# Reading a Binding Site: A Minibinder on a Bacterial Monooxygenase

One acidic side chain stands out on this target, because most of its neighbors on the strands are greasy. A binder here has to cover an oily surface and still give that acid a polar partner.

The target is an antibiotic biosynthesis monooxygenase from *Ilumatobacter* sp., and the binder is a minibinder of 89 residues. All structures and outcomes here are computed, not measured in experiments.

Target sequence: MSKISLIAKITAADGKSTDLRDALGRLVAAADEEDGLEVYSAHAANDEPGTFYFFELYRDGDALSTHGQSEAMKAAMAAVGECLGGAPELTMMTPVVAKGLDL

Starting binder sequence: SREVYKLIATILYGSFLAPKDKEYYKKLVKYSKDYVDKYFSKFSDEDGLVLAKVMKNKDFEKDDIIEIMKKWIENRSDEVVKEFLEILN

The two are predicted to dock like this:
């Protein structure tokens, strides 16, 4: 079964960059209970203040389709939503090779 | 199918905004319908049923889910359509 990866571009609403960063910390912490979500990392874009890129790695399609169902995740996702300046932009990918990831 | 994963991810990320932004929700519904209209032939019976569950879990309106999945529904057996509708109840 091949794993699923994606990158999501997430941009804070004007004046919400610090709040978004804090909310992303809670989001990542809430994801600890999702065993099939193997990598869930947010990265600040150095040249775009308030913009973050998420890299995500899912064990399989079942892990992806059940992502975000816990009450902790629902609460964390709502908090992130309060900070967003627009719709996230997604790029779906298939892992090919890696150092530091179990493919 | 790979095509269904893109829509699943889009719906999951759209759930950050859709509860508080009715205009964004309408855009998400339109995008989802256009996507299904384009790729329904790539979706298995299971893909469509999973997609219905994801939308239901993210509080999409029943009528919107049916409209989004219309092209997929038209290409399914009566038994699969019955399962789909049961998910929405």

The acid is target E56. In the starting model, binder helix 1 does most of the work. Its Y13 reaches E56, its F16 enters a pocket of L27, M77, V80 and L84, and its Y5 covers I4, G61 and L64. Helix 3 adds a few contacts at the edge. Each step below is compared with the current lead, which changes only when a step improves on it.

## The helical pocket and the rim around it

Take F16H, on binder helix 1. Is the predicted binding going down after this change? Yes, it goes down, and the starting design stays the current lead. F16 packs against target L27, M77, V80 and L84, while H16 keeps only M77. Histidine is smaller and more polar than phenylalanine, which probably suits this greasy pocket less well.

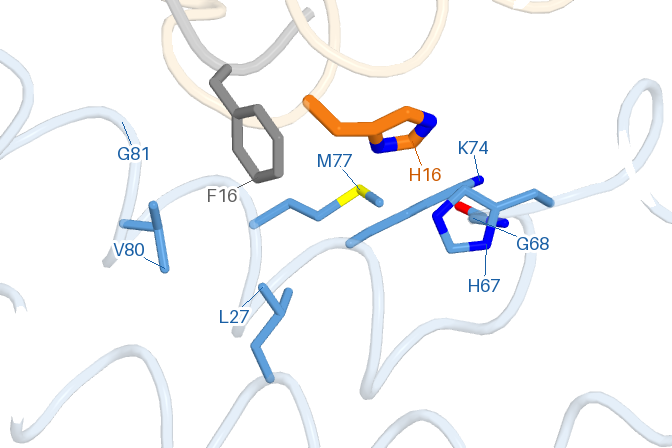
F16H in close-up, with the old side chain gray, the new one orange, and target residues L27, H67, G68, K74, M77, V80 and G81 blue. In every panel, a dashed line is a polar contact in that particular model; the text counts only contacts that most of the models share.

Next comes K6E + Y24R + V50E, spread over helices 1, 2 and 3. Does this trio make the binder stick better to the target? No, predicted binding becomes far worse, and the lead is kept. In the lead, K6 hydrogen-bonds to the backbone of target L90 and packs against M92, Y24 lies on A87, and V50 only grazes S65. The model gives no reliable placement for the new side chains, so the contacts cannot show which change does the harm.

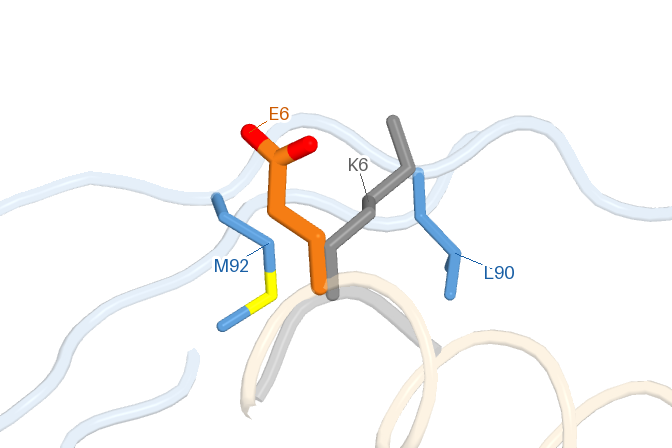
K6E in close-up, with target residues L90 and M92.

How does N57S, on helix 3, affect the predicted favorability of binding? It is essentially unaffected, and N57 stays in the lead. N57 packs against target Q69, and S57 hydrogen-bonds to the same residue. Both side chains are small and polar, so one can plausibly stand in for the other.

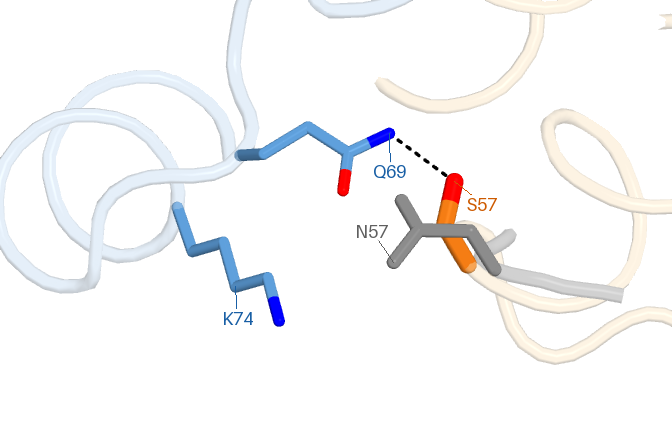
N57S in close-up, with target residues Q69 and K74.

Now three changes on helix 1 together: Y5L + K6G + K20R. Is predicted binding going down? No, it stays about level, and the lead is unchanged. L5 keeps the contacts of Y5 with target I4, G61 and L64. G6 loses the hydrogen bond to L90 and nearly all contact with M92, while R20 hydrogen-bonds to the backbone of both G81 and L84, where K20 reached only G81. Gains and losses may cancel, but the trio cannot be separated.

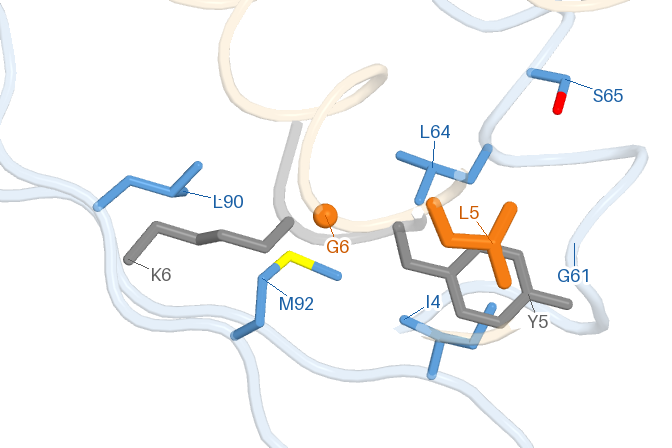
Y5L and K6G in close-up, with target residues I4, G61, L64, S65, L90 and M92.

Does L17K, near the end of helix 1, make the binder stick better? Not by the prediction: binding stays roughly where it was, and L17 remains. The leucine packs against target L84, G86 and A87. The lysine keeps L84 and adds a hydrogen bond to its backbone, but gives up the other two. That new polar contact may offset the lost packing.

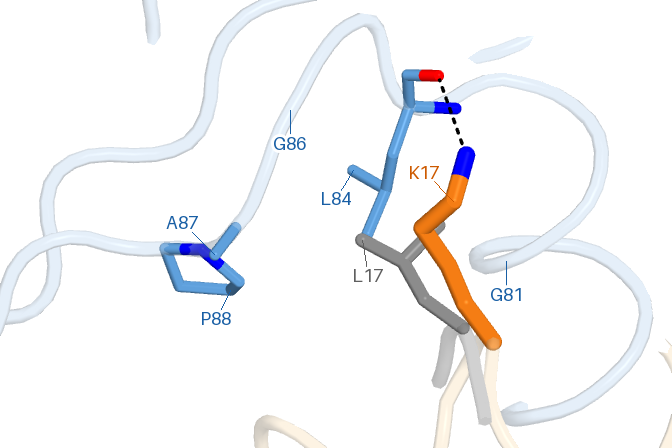
L17K in close-up, with target residues G81, L84, G86, A87 and P88.

## The strand face around E56

How is the predicted favorability of binding affected by Y13W, in the middle of helix 1? It goes up, so W13 is carried forward in the new current lead. Y13 already packs against target A8, E56, P88 and L90 and hydrogen-bonds to E56. W13 keeps all of this and also reaches I10 and F54. The larger aromatic surface probably suits these greasy strands, with the polar link to E56 intact.

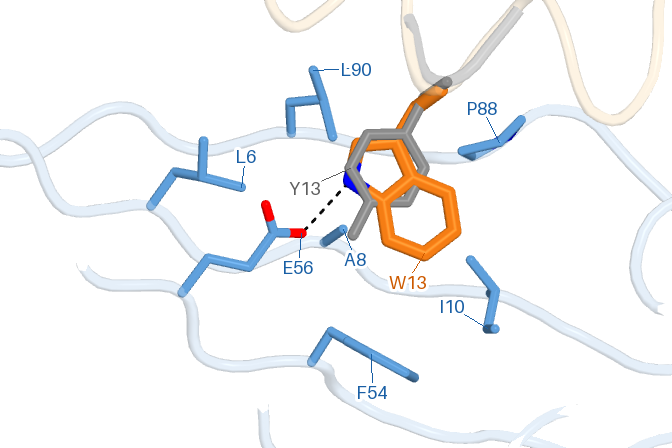
Y13W in close-up, with target residues L6, A8, I10, F54, E56, P88 and L90.

K82E reverses a charge on helix 5, away from the interface. Is predicted binding going down? No, it stays about level, and K82 is kept. Neither side chain has a steady contact with the target, which fits the small effect. N57 loses its packing on target Q69 in this model, apparently at little cost.

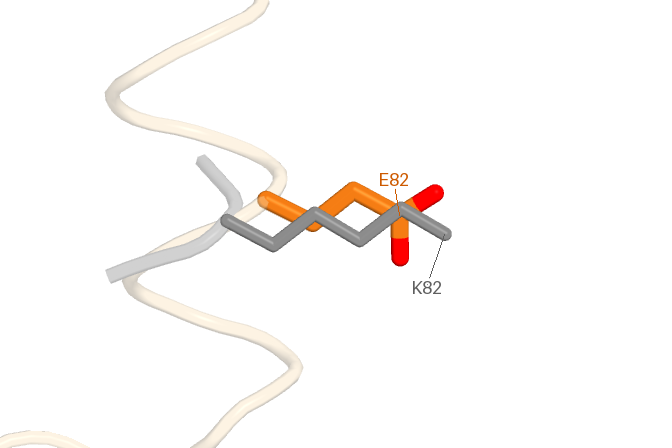
K82E in close-up, with no target residue near enough to be drawn.

Does Y5A, near the start of helix 1, make the binder stick better? No, predicted binding becomes far worse, and Y5 stays. The tyrosine packs against target I4, G61 and L64, whereas A5 merely brushes L64 and M92. Alanine is probably too small to hold this patch.

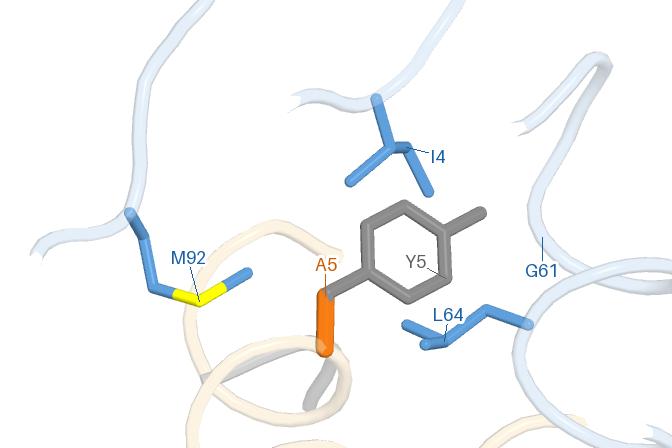
Y5A in close-up, with target residues I4, G61, L64 and M92.

How do W13H + N57Y, on helices 1 and 3, affect the predicted favorability of binding? There is little effect, and the lead keeps W13 and N57. H13 still hydrogen-bonds to target E56 and packs against L6, P88 and L90, but leaves A8, I10 and F54. Y57 keeps its packing on Q69 and adds a hydrogen bond. The second change may make up for the first, though the pair cannot settle that.

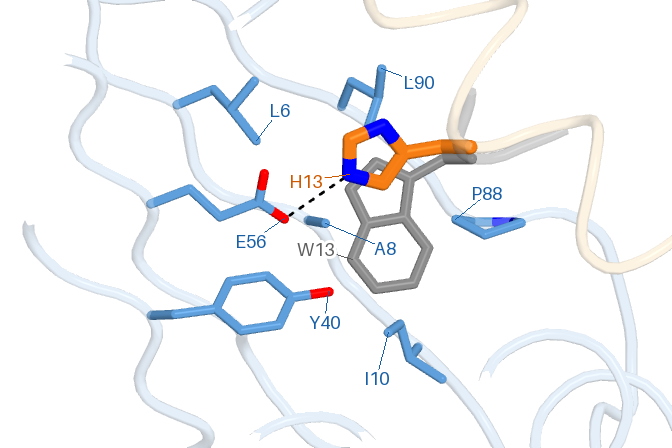
W13H in close-up, with target residues L6, A8, I10, Y40, E56, P88 and L90.

## The I4, L64 and M92 patch

Y5V + A9L alters two neighboring positions on helix 1. Is predicted binding going down? Yes, steeply, and neither change is kept. In the lead, Y5 covers target I4, G61 and L64, while the small A9 rests on M92. The variant has no dependable modelled pose, so the blame cannot be divided. A larger side chain at position 9 may simply lack room.

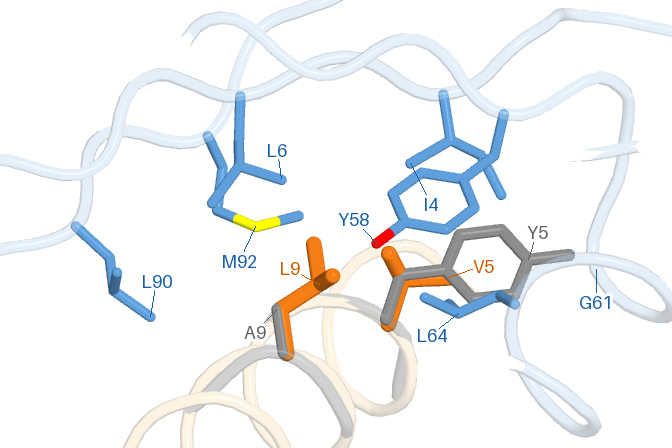
A9L and Y5V in close-up, with target residues I4, L6, Y58, G61, L64, L90 and M92.

Does I8T + A9W, also on helix 1, make the binder stick better? No, predicted binding is again far worse, and the lead stands. I8 packs against target L64 and S65, and A9 against M92. Neither new side chain is placed reliably. Threonine is more polar than isoleucine and tryptophan is much bulkier than alanine, so either could be at fault.

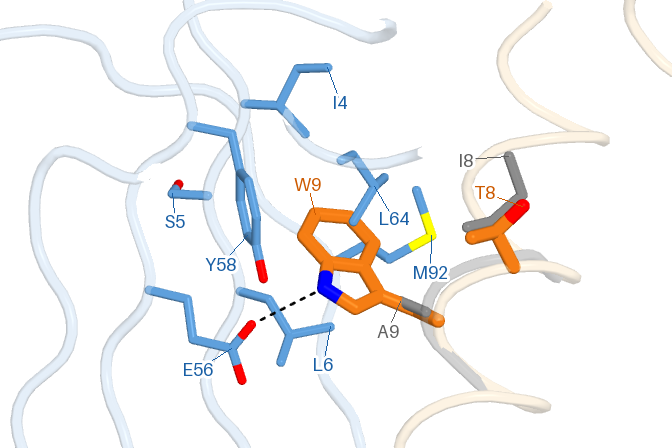
A9W and I8T in close-up, with target residues I4, S5, L6, E56, Y58, L64 and M92.

How is predicted favorability affected by L17R + Y24L + V54N, on helices 1, 2 and 3? It drops a long way, and all three original residues stay. L17 packs against target L84 and G86, Y24 against A87, and V54 against S65. The variant's pose is too uncertain to say which contacts survive. Two of the changes put polar groups where greasy ones were, which may contribute.

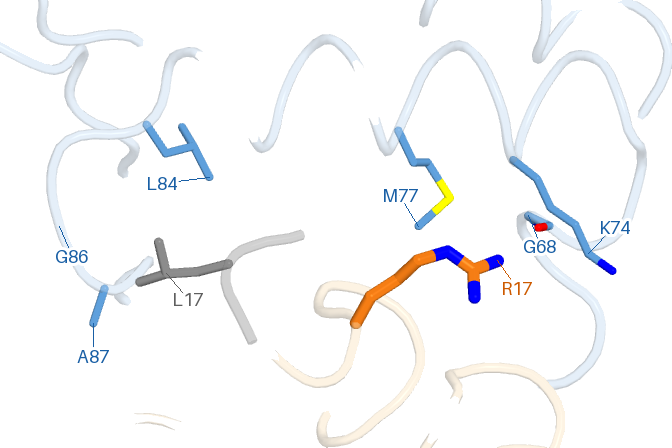
L17R in close-up, with the variant laid onto the earlier design's pose and target residues G68, K74, M77, L84, G86 and A87.

Now Y5D + L12Q on helix 1, with E74K on helix 4. Is predicted binding going down? No, it goes up instead, and all three changes enter the new current lead. D5 keeps only L64 of the tyrosine's contacts. Q12 gives up packing on L64 but keeps H67, and it hydrogen-bonds to the backbone of L64, S65 and H67. K74 has no steady target contact. The new polar contacts of Q12 are a plausible source of the gain, but no step tests them alone.

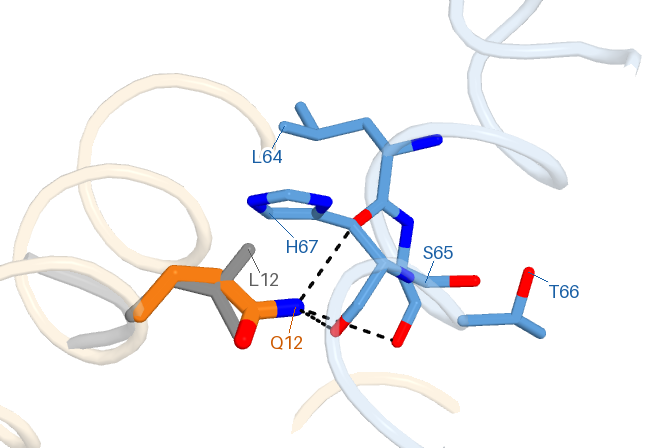
L12Q in close-up, with target residues L64, S65, T66 and H67.

## The ends of helix 1 and the H67 loop

Does R2E + Q12R + F16M, all on helix 1, make the binder stick better? No, it makes predicted binding worse, and the lead is retained. E2 loses the hydrogen bond between R2 and target T94. R12 keeps its bonds to the backbone of L64 and H67 but not S65, and M16 loses L27 while keeping M77 and V80. Several contacts thin out at once, so no single change can be blamed.

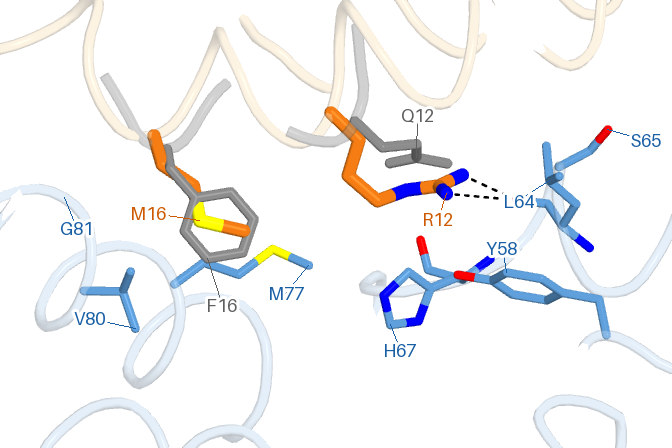
Q12R and F16M in close-up, with target residues Y58, L64, S65, H67, M77, V80 and G81.

How do D5S + K6E + K20L affect the predicted favorability of binding? It goes down, and D5, K6 and K20 stay. S5 only skims I4, L64 and M92, while E6 still packs against M92. L20 still packs against G81 and E82 but loses the hydrogen bond to the backbone of G81. Leucine cannot make that side-chain bond, which may be part of the loss.

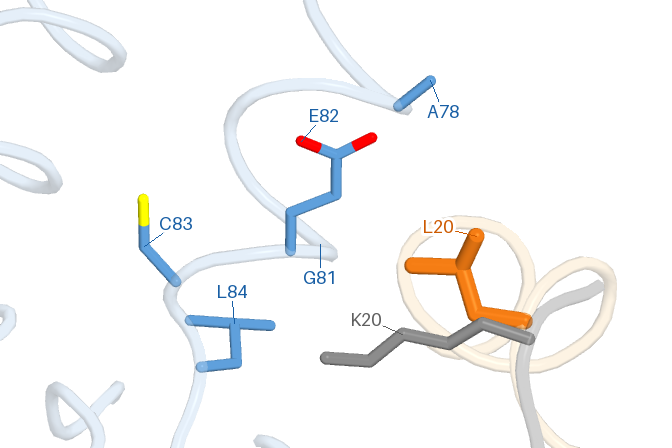
K20L in close-up, with target residues A78, G81, E82, C83 and L84.

D5A tests position 5 alone. Is predicted binding going down? Yes, it is worse, and D5 remains. The aspartate packs against target L64, while A5 barely meets L64 and M92. Alanine is smaller and has no charge, so it probably offers this edge too little.

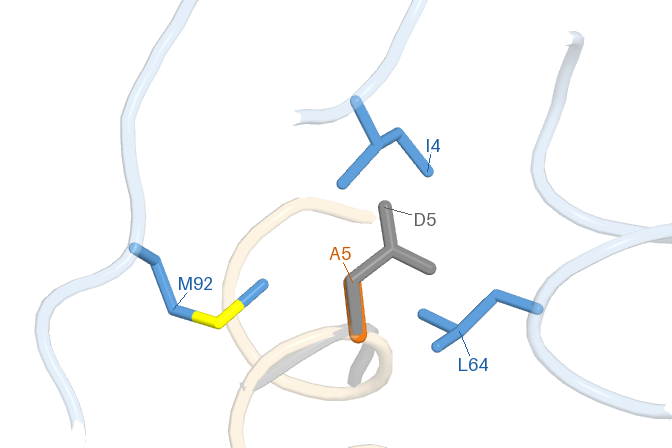
D5A in close-up, with target residues I4, L64 and M92.

Does K6R + E46K, on helices 1 and 3, make the binder stick better? Yes, predicted binding improves, and both changes join the new current lead. R6 packs against target M92 as K6 did. E46 had no steady contact, but K46 forms a salt bridge with D62, and D5 now also touches I4. Replacing an acid with a base opposite acidic D62 is a likely help, though the two changes were not tried apart.

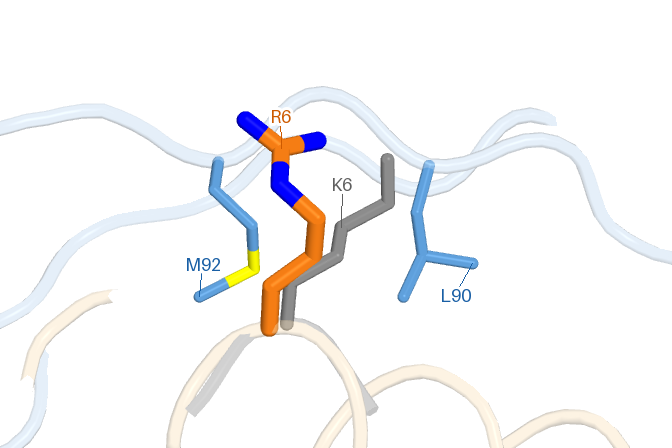
K6R in close-up, with target residues L90 and M92.

How is predicted favorability affected by F16M + L17Y + K53R, on helices 1 and 3? It is roughly unaffected, and the lead stays as it was. M16 loses L27 but keeps M77 and V80, while Y17 spreads over L84, G85, G86 and A87. Position 53 has no steady target contact either way. Q12 and K20 also lose some hydrogen bonds to the target's backbone, so the broader packing of Y17 may be balancing those losses.

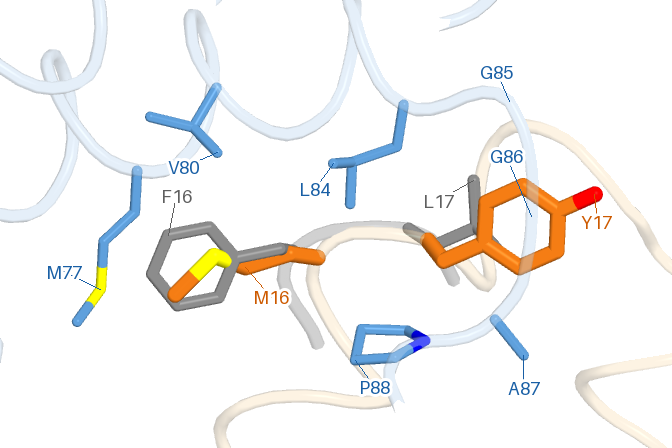
F16M and L17Y in close-up, with target residues M77, V80, L84, G85, G86, A87 and P88.

The best design overall is therefore the lead that took in K6R + E46K. It also carries Y13W, Y5D, L12Q and E74K, and is predicted to bind far better than the start.

Final binder sequence: SREVDRLIATIQWGSFLAPKDKEYYKKLVKYSKDYVDKYFSKFSDKDGLVLAKVMKNKDFEKDDIIEIMKKWIKNRSDEVVKEFLEILN

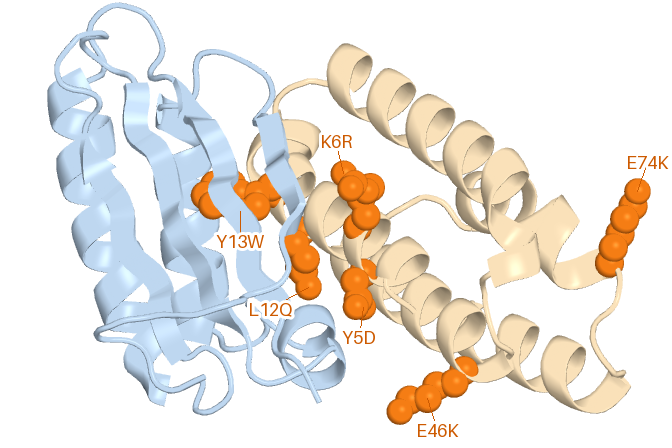
The whole final complex, with the target pale blue, the binder pale orange, and the side chains that differ from the start shown as orange spheres.

## What this target wants from a binder

The predictions favor a helix 1 that is greasy in its middle and polar at chosen points. Position 13 wants a broad aromatic that also hydrogen-bonds to target E56. Tryptophan improves on tyrosine there, although histidine holds level when paired with N57Y. Position 16 wants a greasy side chain for the L27, M77 and V80 pocket. Histidine alone is worse, and methionine appears only in mixed sets, one worse and one level.

Position 5 should not be alanine, which loses against both tyrosine and aspartate. Aspartate arrives in a winning trio, so its own merit over tyrosine is unproven. At position 12, glutamine's hydrogen bonds to the loop around H67 look useful, with the same caution. Position 20 favors a basic side chain that can reach the backbone near G81. At position 46, a lysine facing D62 looks promising.

Keep position 9 small beside M92, and be wary of an acid at position 6, though these warnings come only from combined changes. Position 17 is tolerant: lysine alone is level, and tyrosine is level in a set, while arginine appears only in a set that fails badly. Position 57 matters little, since its contact with Q69 can change or vanish without a clear predicted cost.